Interviewer: The surface this binder covers is a patch of helices and adjoining loops on a TIGR02391 family protein from Pseudomonadota, with hydrophobic and charged side chains lying close together. The binder is a helical miniprotein of 64 residues.

The target sequence is: MGRLNAALEARAVHDEVFVYCREELLQENCFHAVFEATKGIGERIRILSGLTFDGVDLITKVLLGQSPVLAIAPLSTDSERSEQKGLANLLIGLFGAVRNPLAQTPKTVWPMTEQDALDILTLISLLQRKIDHVRKIT

The starting binder sequence is: MSYMSPEGQRRFREGIAGNSIEELENALELADLYLKEAEGNPDLEAHRAIAYDIVAERLRRARQ

The two are predicted to dock like this:
Amino acid sequence: MGRLNAALEARAVHDEVFVYCREELLQENCFHAVFEATKGIGERIRILSGLTFDGVDLITKVLLGQSPVLAIAPLSTDSERSEQKGLANLLIGLFGAVRNPLAQTPKTVWPMTEQDALDILTLISLLQRKIDHVRKIT
Amino acid sequence: MSYMSPEGQRRFREGIAGNSIEELENALELADLYLKEAEGNPDLEAHRAIAYDIVAERLRRARQ
């Protein structure tokens, strides 16, 4: 518990990660902490966009296609467009690799280590920081 | 109590500044649902209450 929490603090993980992962919970259940933090990303994107989709459908509708709802940049350069697609792909991967298995798999089937939790929570933090910069496209 | 920093609040307001009334109405309904779901978790409840208030204020201004 203290080691995982201390490591997260040392990395200055995003507030959106910590609000879902109370210190006591991180100490007792890495699996639950990762699950809650993953759920928080979807909730934040729904509020920012006003769209009610979930998972891959949400990300596809919000960030991809000819008329994305939210963007991290004006999308006027190849670099910006690549970064936007990269963000969407990371979020889709997170939901498919982590959130969906955690929601459908008992904890005893996924033996998540403290290191696994640290890595995944750090990834979620990076994604939340990227989401801090999204803006509505008119 | 770091449930949403002043910088986080500023960025959230910026993120919804261009949203339509329909989008803000959907966001408010979601914010209300998530706030109610946070009952019993004081830190999460405080965080979601701030989000609700920000969306509600933006919607009020959009309707004027």

How should we read the comparisons between its variants?

Designer: Every structure and effect here comes from a computed prediction of the interface, and none is measured. Each design makes one replacement in the parent sequence, meaning the best-ranked binder so far, and is compared with it.

Interviewer: What's the predicted binding outcome of E23->T, in the binder's second helix?

Designer: A reduction. Binder E23 forms a salt bridge with target K136, and with threonine there the binder cannot be placed reliably. A short, neutral side chain cannot replace that charge pair, which is the likely cost.

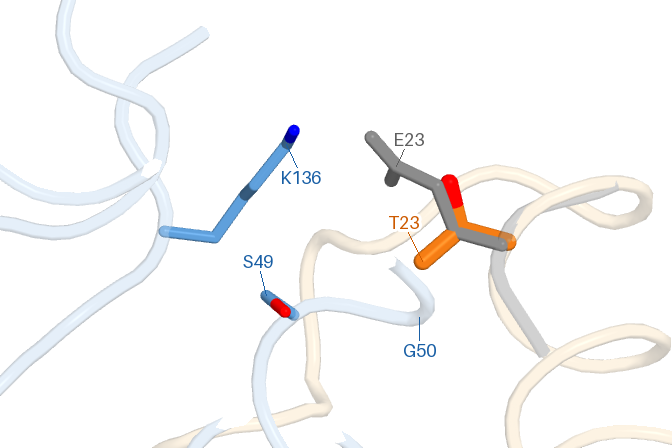
E23->T overlaid on the parent's pose, with the old side chain in gray, the new one in orange, and target S49, G50 and K136 in blue. Here and below, any dashes link polar atoms that lie close in one sampled model; a bond that most other predictions lack is treated as absent in the text.

Interviewer: Does A51->E, in the third helix, undermine what the parent sequence already does well?

Designer: No, it builds on it, with a large predicted gain, and this design becomes the parent sequence. The alanine has no consistent contact with the target, while the glutamate just grazes target Y20 and I47. Its longer reach may help, but such light contacts don't explain so large a gain.

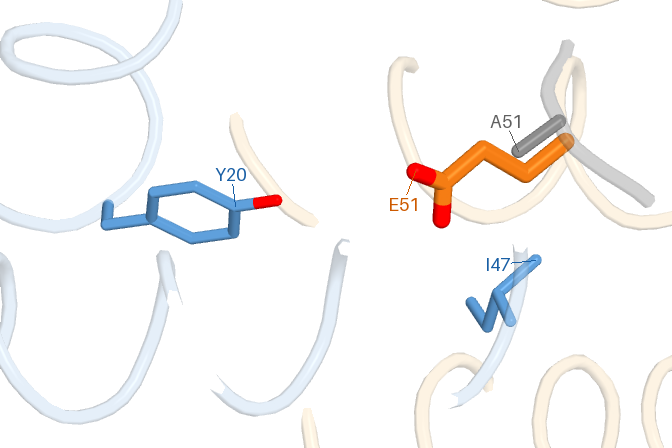
A51->E beside target Y20 and I47.

Interviewer: Is predicted binding lower or higher after R11->Q, in the first helix?

Designer: Neither; essentially the same, so the parent sequence keeps R11. Arginine and glutamine both rest against target D132. The positive charge seems to add little, even next to an acidic residue.

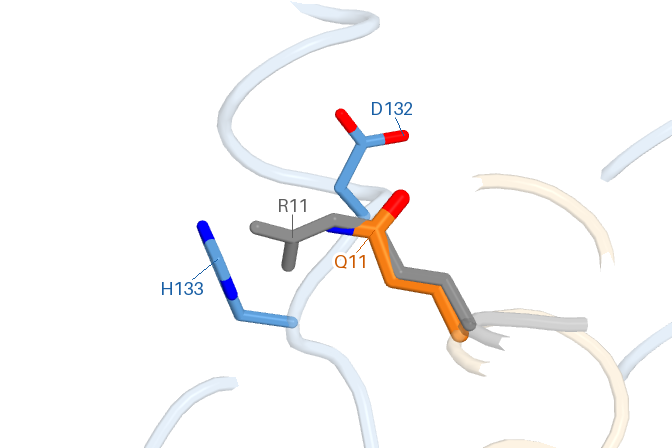
R11->Q with target D132 and H133.

Interviewer: Can you tell me how binding shifts, if at all, with E23->L in the second helix?

Designer: It shifts downward in the prediction. Leucine lies against target G50 but gives up the salt bridge to target K136. The nonpolar contact apparently doesn't repay the loss of the charge pair.

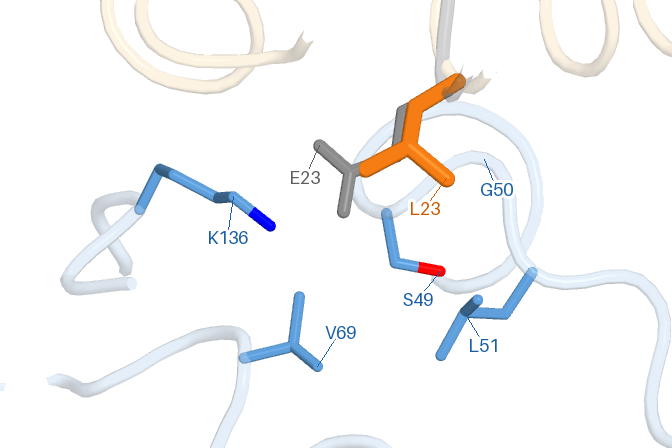
E23->L among target S49, G50, L51, V69 and K136.

Interviewer: I'd welcome your opinion on whether N41->H, in the loop between the second and third helices, pushes affinity up or down.

Designer: Neither direction, as modelled, and N41 stays. The asparagine only brushes the target's own E23, whereas histidine sits more fully against it. A closer contact doesn't necessarily improve a design.

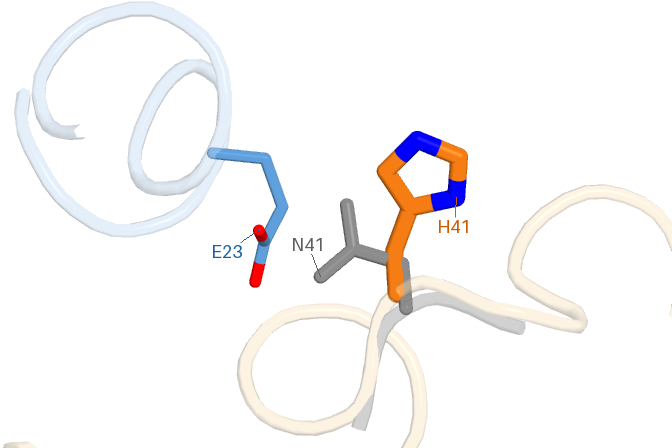
N41->H next to the target's E23.

Interviewer: Is the H47->D design, changed in the third helix, a weaker or stronger partner for the target?

Designer: Much weaker, by the prediction. Binder H47 hydrogen-bonds to target E16 and leans on target V19, and with aspartate no dependable arrangement emerges. The replacement removes the ring and brings a negative charge toward an acidic residue, and either could hurt.

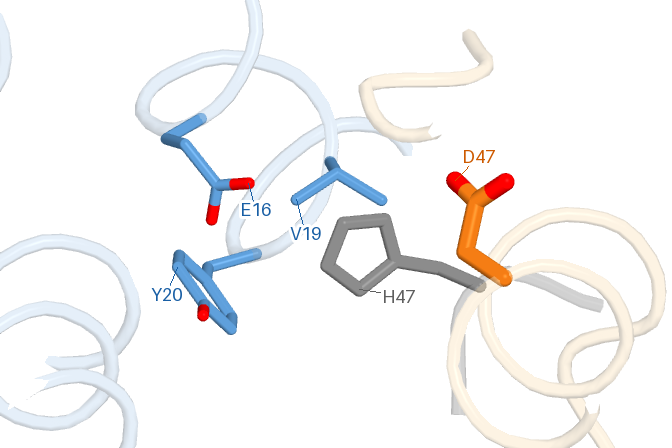
H47->D overlaid on the parent's pose, with target E16, V19 and Y20.

Interviewer: What's the expected outcome for binding of E23->K, in the second helix?

Designer: A large reduction. Lysine puts a positive charge where glutamate pairs with target K136, and the binder's position becomes uncertain. Turning attraction into repulsion would explain why this costs more than threonine or leucine does.

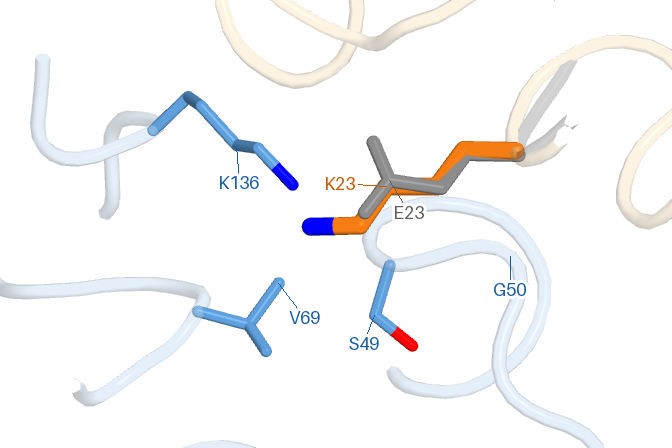
E23->K overlaid on the parent's pose, near target S49, G50, V69 and K136.

Interviewer: Does R11->S, in the first helix, undercut the parent sequence?

Designer: No, its predicted binding keeps pace, though it isn't carried forward. Arginine's packing against target D132 gives way to a hydrogen bond from serine to that residue's backbone. With three quite different side chains faring alike, this position looks tolerant.

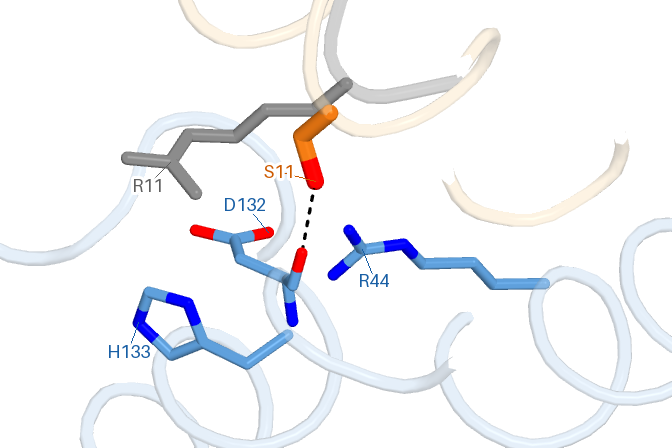
R11->S with target R44, D132 and H133.

Interviewer: Is binding lower or higher after N19->L, in the loop joining the first two helices?

Designer: Far lower, as computed. Binder N19 hydrogen-bonds to the backbone of target L48, and the leucine design finds no convincing fit. Leucine is similar in size but its side chain cannot make that bond, so the polar amide is probably what counts.

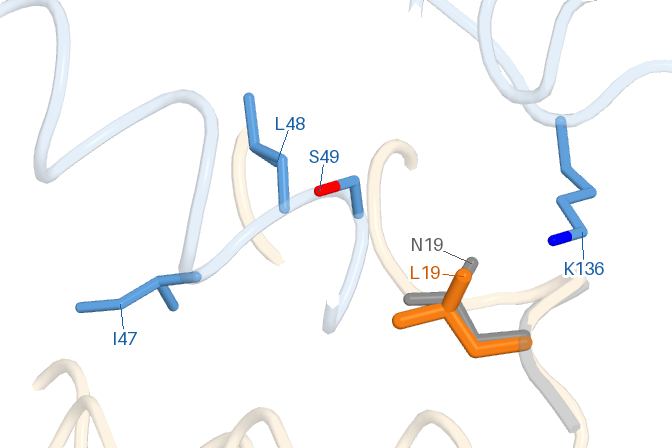
N19->L overlaid on the parent's pose, with target I47, L48, S49 and K136.

Interviewer: Could you say how binding shifts, if it does, with N26->Q in the second helix?

Designer: It is predicted to shift sharply downward. Binder N26 sits against target G50 and hydrogen-bonds to its backbone. Glutamine still touches G50 and also reaches target T52, but the bond is gone. One extra methylene seems to carry the same amide out of bonding position.

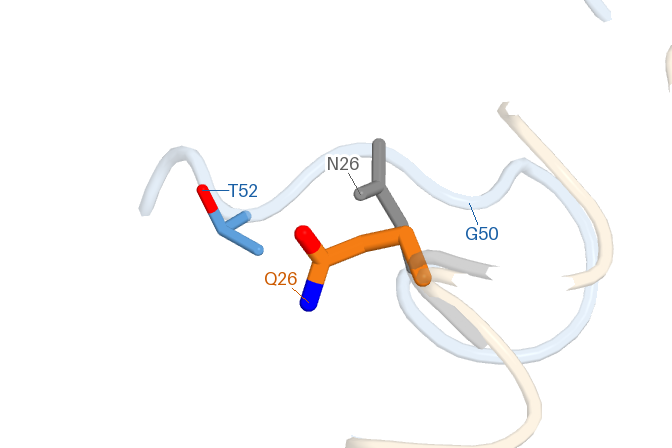
N26->Q beside target G50 and T52.

Interviewer: In your view, does Y34->W, further along the second helix, push affinity up or down?

Designer: Down, and by a lot in the prediction. Binder Y34 nestles against target E43 and I47, while the tryptophan design has no trustworthy placement. The larger double ring may not fit, and it also lacks tyrosine's hydroxyl.

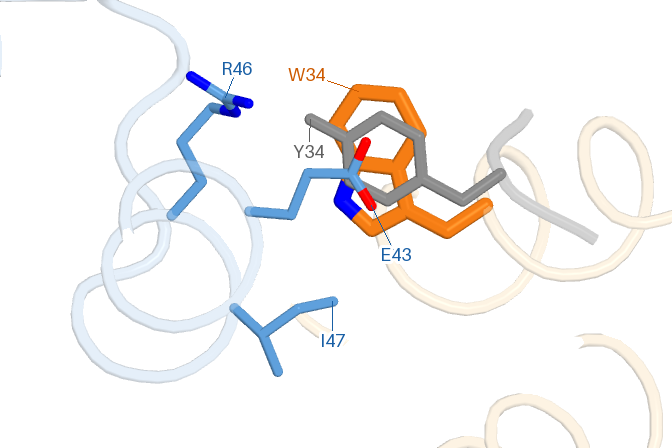
Y34->W with target E43, R46 and I47.

Interviewer: Does R48->V, in the third helix, make a weaker or stronger partner?

Designer: A far weaker one, as modelled. Binder R48 lies against target Y20 and forms a salt bridge with target E43, whereas valine keeps no lasting contact. It has neither arginine's reach nor its charge, and both plausibly matter here.

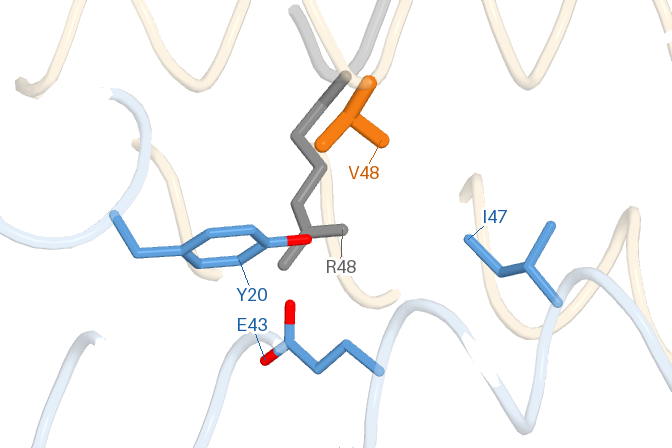
R48->V with target Y20, E43 and I47.

Interviewer: What does E14->F, in the first helix, do to predicted binding?

Designer: It reduces it. Binder E14 makes a salt bridge with target R135, and phenylalanine packs against that arginine instead. Aromatic rings can pair well with arginine, but here an opposite charge appears to serve better.

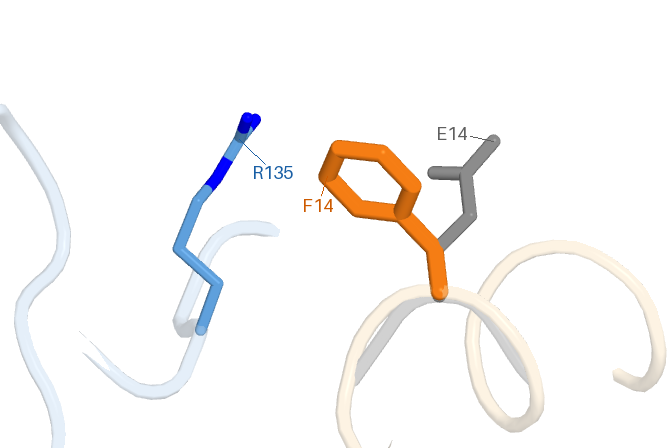
E14->F next to target R135.

Interviewer: Does H47->E, in the third helix, undermine the parent sequence's hold on the target?

Designer: Yes, severely, according to the prediction. Without histidine's hydrogen bond to target E16 and its contact with target V19, the binder has no well-defined position. Glutamate's extra length over aspartate brings no recovery, which suggests the trouble is the negative charge, the missing ring, or both.

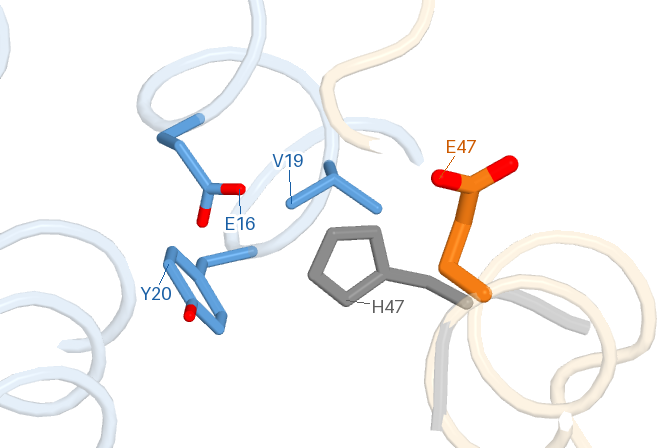
H47->E overlaid on the parent's pose, with target E16, V19 and Y20.

Interviewer: After Y34->V in the second helix, is binding lower or higher?

Designer: It is expected to be much lower. Tyrosine's ring covers target E43 and I47, and with valine the modelled complex is too uncertain to read contacts from. Since a smaller and a larger side chain both fare poorly, the site seems to favor tyrosine's particular shape and chemistry.

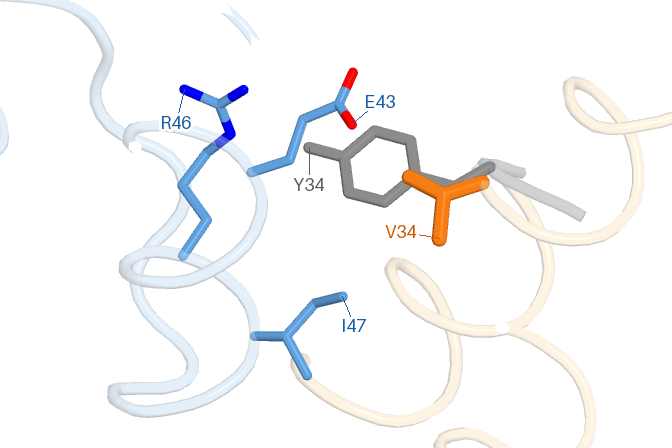
Y34->V near target E43, R46 and I47.

Interviewer: How does binding shift, if at all, with E51->I in the third helix?

Designer: Downward, by the computation, so E51 stays. Glutamate lightly touches target Y20 and I47, and isoleucine brushes only I47. Glutamate outranks both nonpolar residues seen here, hinting that length or charge helps, but these faint contacts don't settle why.

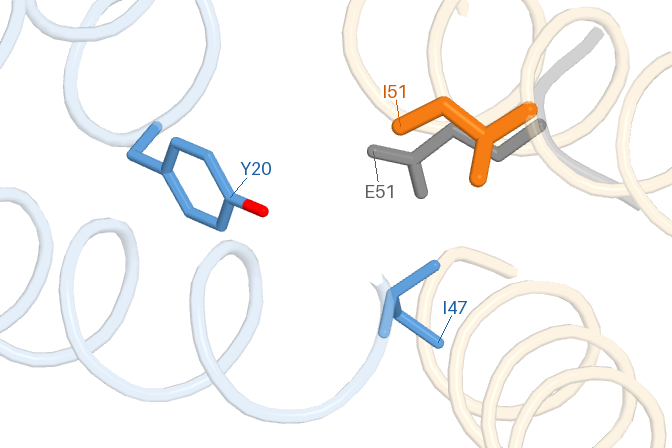
E51->I beside target Y20 and I47.

Interviewer: What's your opinion on F12->L, in the first helix: does it push affinity up or down?

Designer: Up, in the prediction, and this design becomes the parent sequence. Phenylalanine presses against target I47 and L48, while leucine only skims them. Elsewhere, binder S5 gains a hydrogen bond to target D15, and binder E51 now packs against target I47. The smaller side chain may let other parts of the binder settle closer.

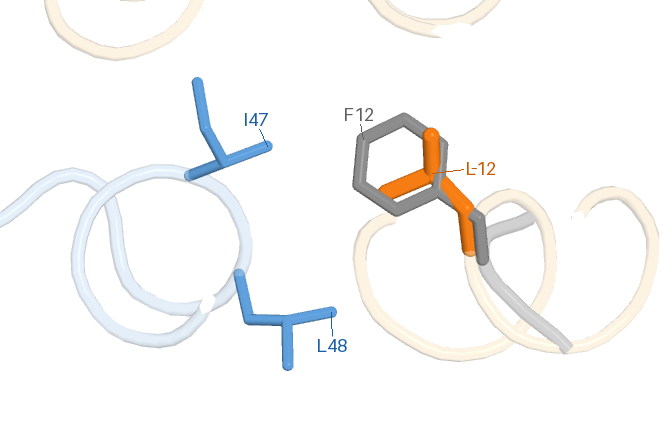
F12->L with target I47 and L48.

Interviewer: Is the E23->Y design, altered in the second helix, a weaker or stronger partner?

Designer: It is predicted to be far weaker. In this parent sequence, binder E23 touches target G50 and forms the salt bridge with target K136. Tyrosine merely rests against K136, and the binder shifts on the target. Two hydrogen bonds also disappear, from binder S5 to target D15 and from binder R48 to target Y20. The bulky ring seems to disturb the wider interface on top of losing the charge pair.

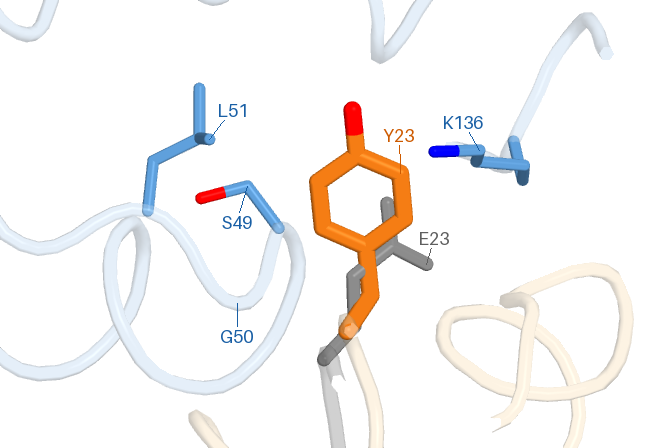
E23->Y among target S49, G50, L51 and K136.

Interviewer: Which design ranks best overall?

Designer: The one carrying A51->E and F12->L. It ranks far above the starting binder, and its interface is predicted with confidence.

Its sequence is: MSYMSPEGQRRLREGIAGNSIEELENALELADLYLKEAEGNPDLEAHRAIEYDIVAERLRRARQ

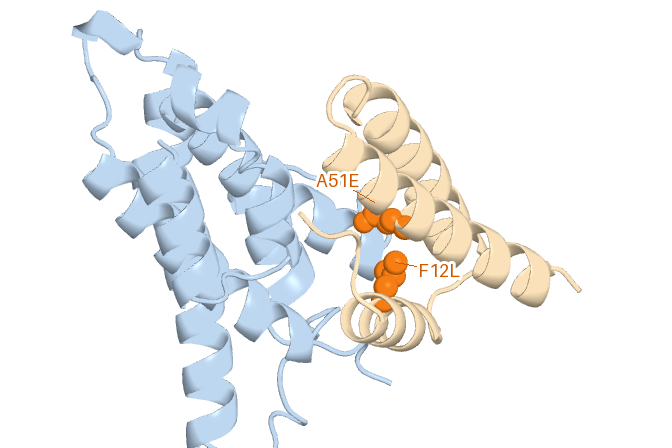
The whole final complex, with the target in pale blue, the binder in pale orange, and the changed binder side chains L12 and E51 as orange spheres.

Interviewer: So what does this target want from a binder?

Designer: The predictions favor precise polar contacts around a patch of close packing. On the binder, they favor asparagine at 19 and 26, bonding to the backbone of target L48 and G50, and tyrosine at 34, lying against target E43 and I47 and hydrogen-bonding to target R46. In the third helix they favor histidine at 47 for target E16, and arginine at 48 for target E43 and Y20. Glutamates at binder positions 14 and 23 pair with target R135 and K136.

They also prefer glutamate at binder position 51 and leucine over phenylalanine at 12, for less certain reasons. Binder A27, L30 and L44 add packing but are not varied, while positions 11 and 41 tolerate the replacements seen.

What they disfavor in the binder is an acid at 47, a short nonpolar residue at 48, tryptophan or valine at 34, and trading a salt bridge for packing or reversing its charge. Losing either hydrogen bond to the backbone of target L48 or G50 also looks costly, even through a change as modest as asparagine to glutamine.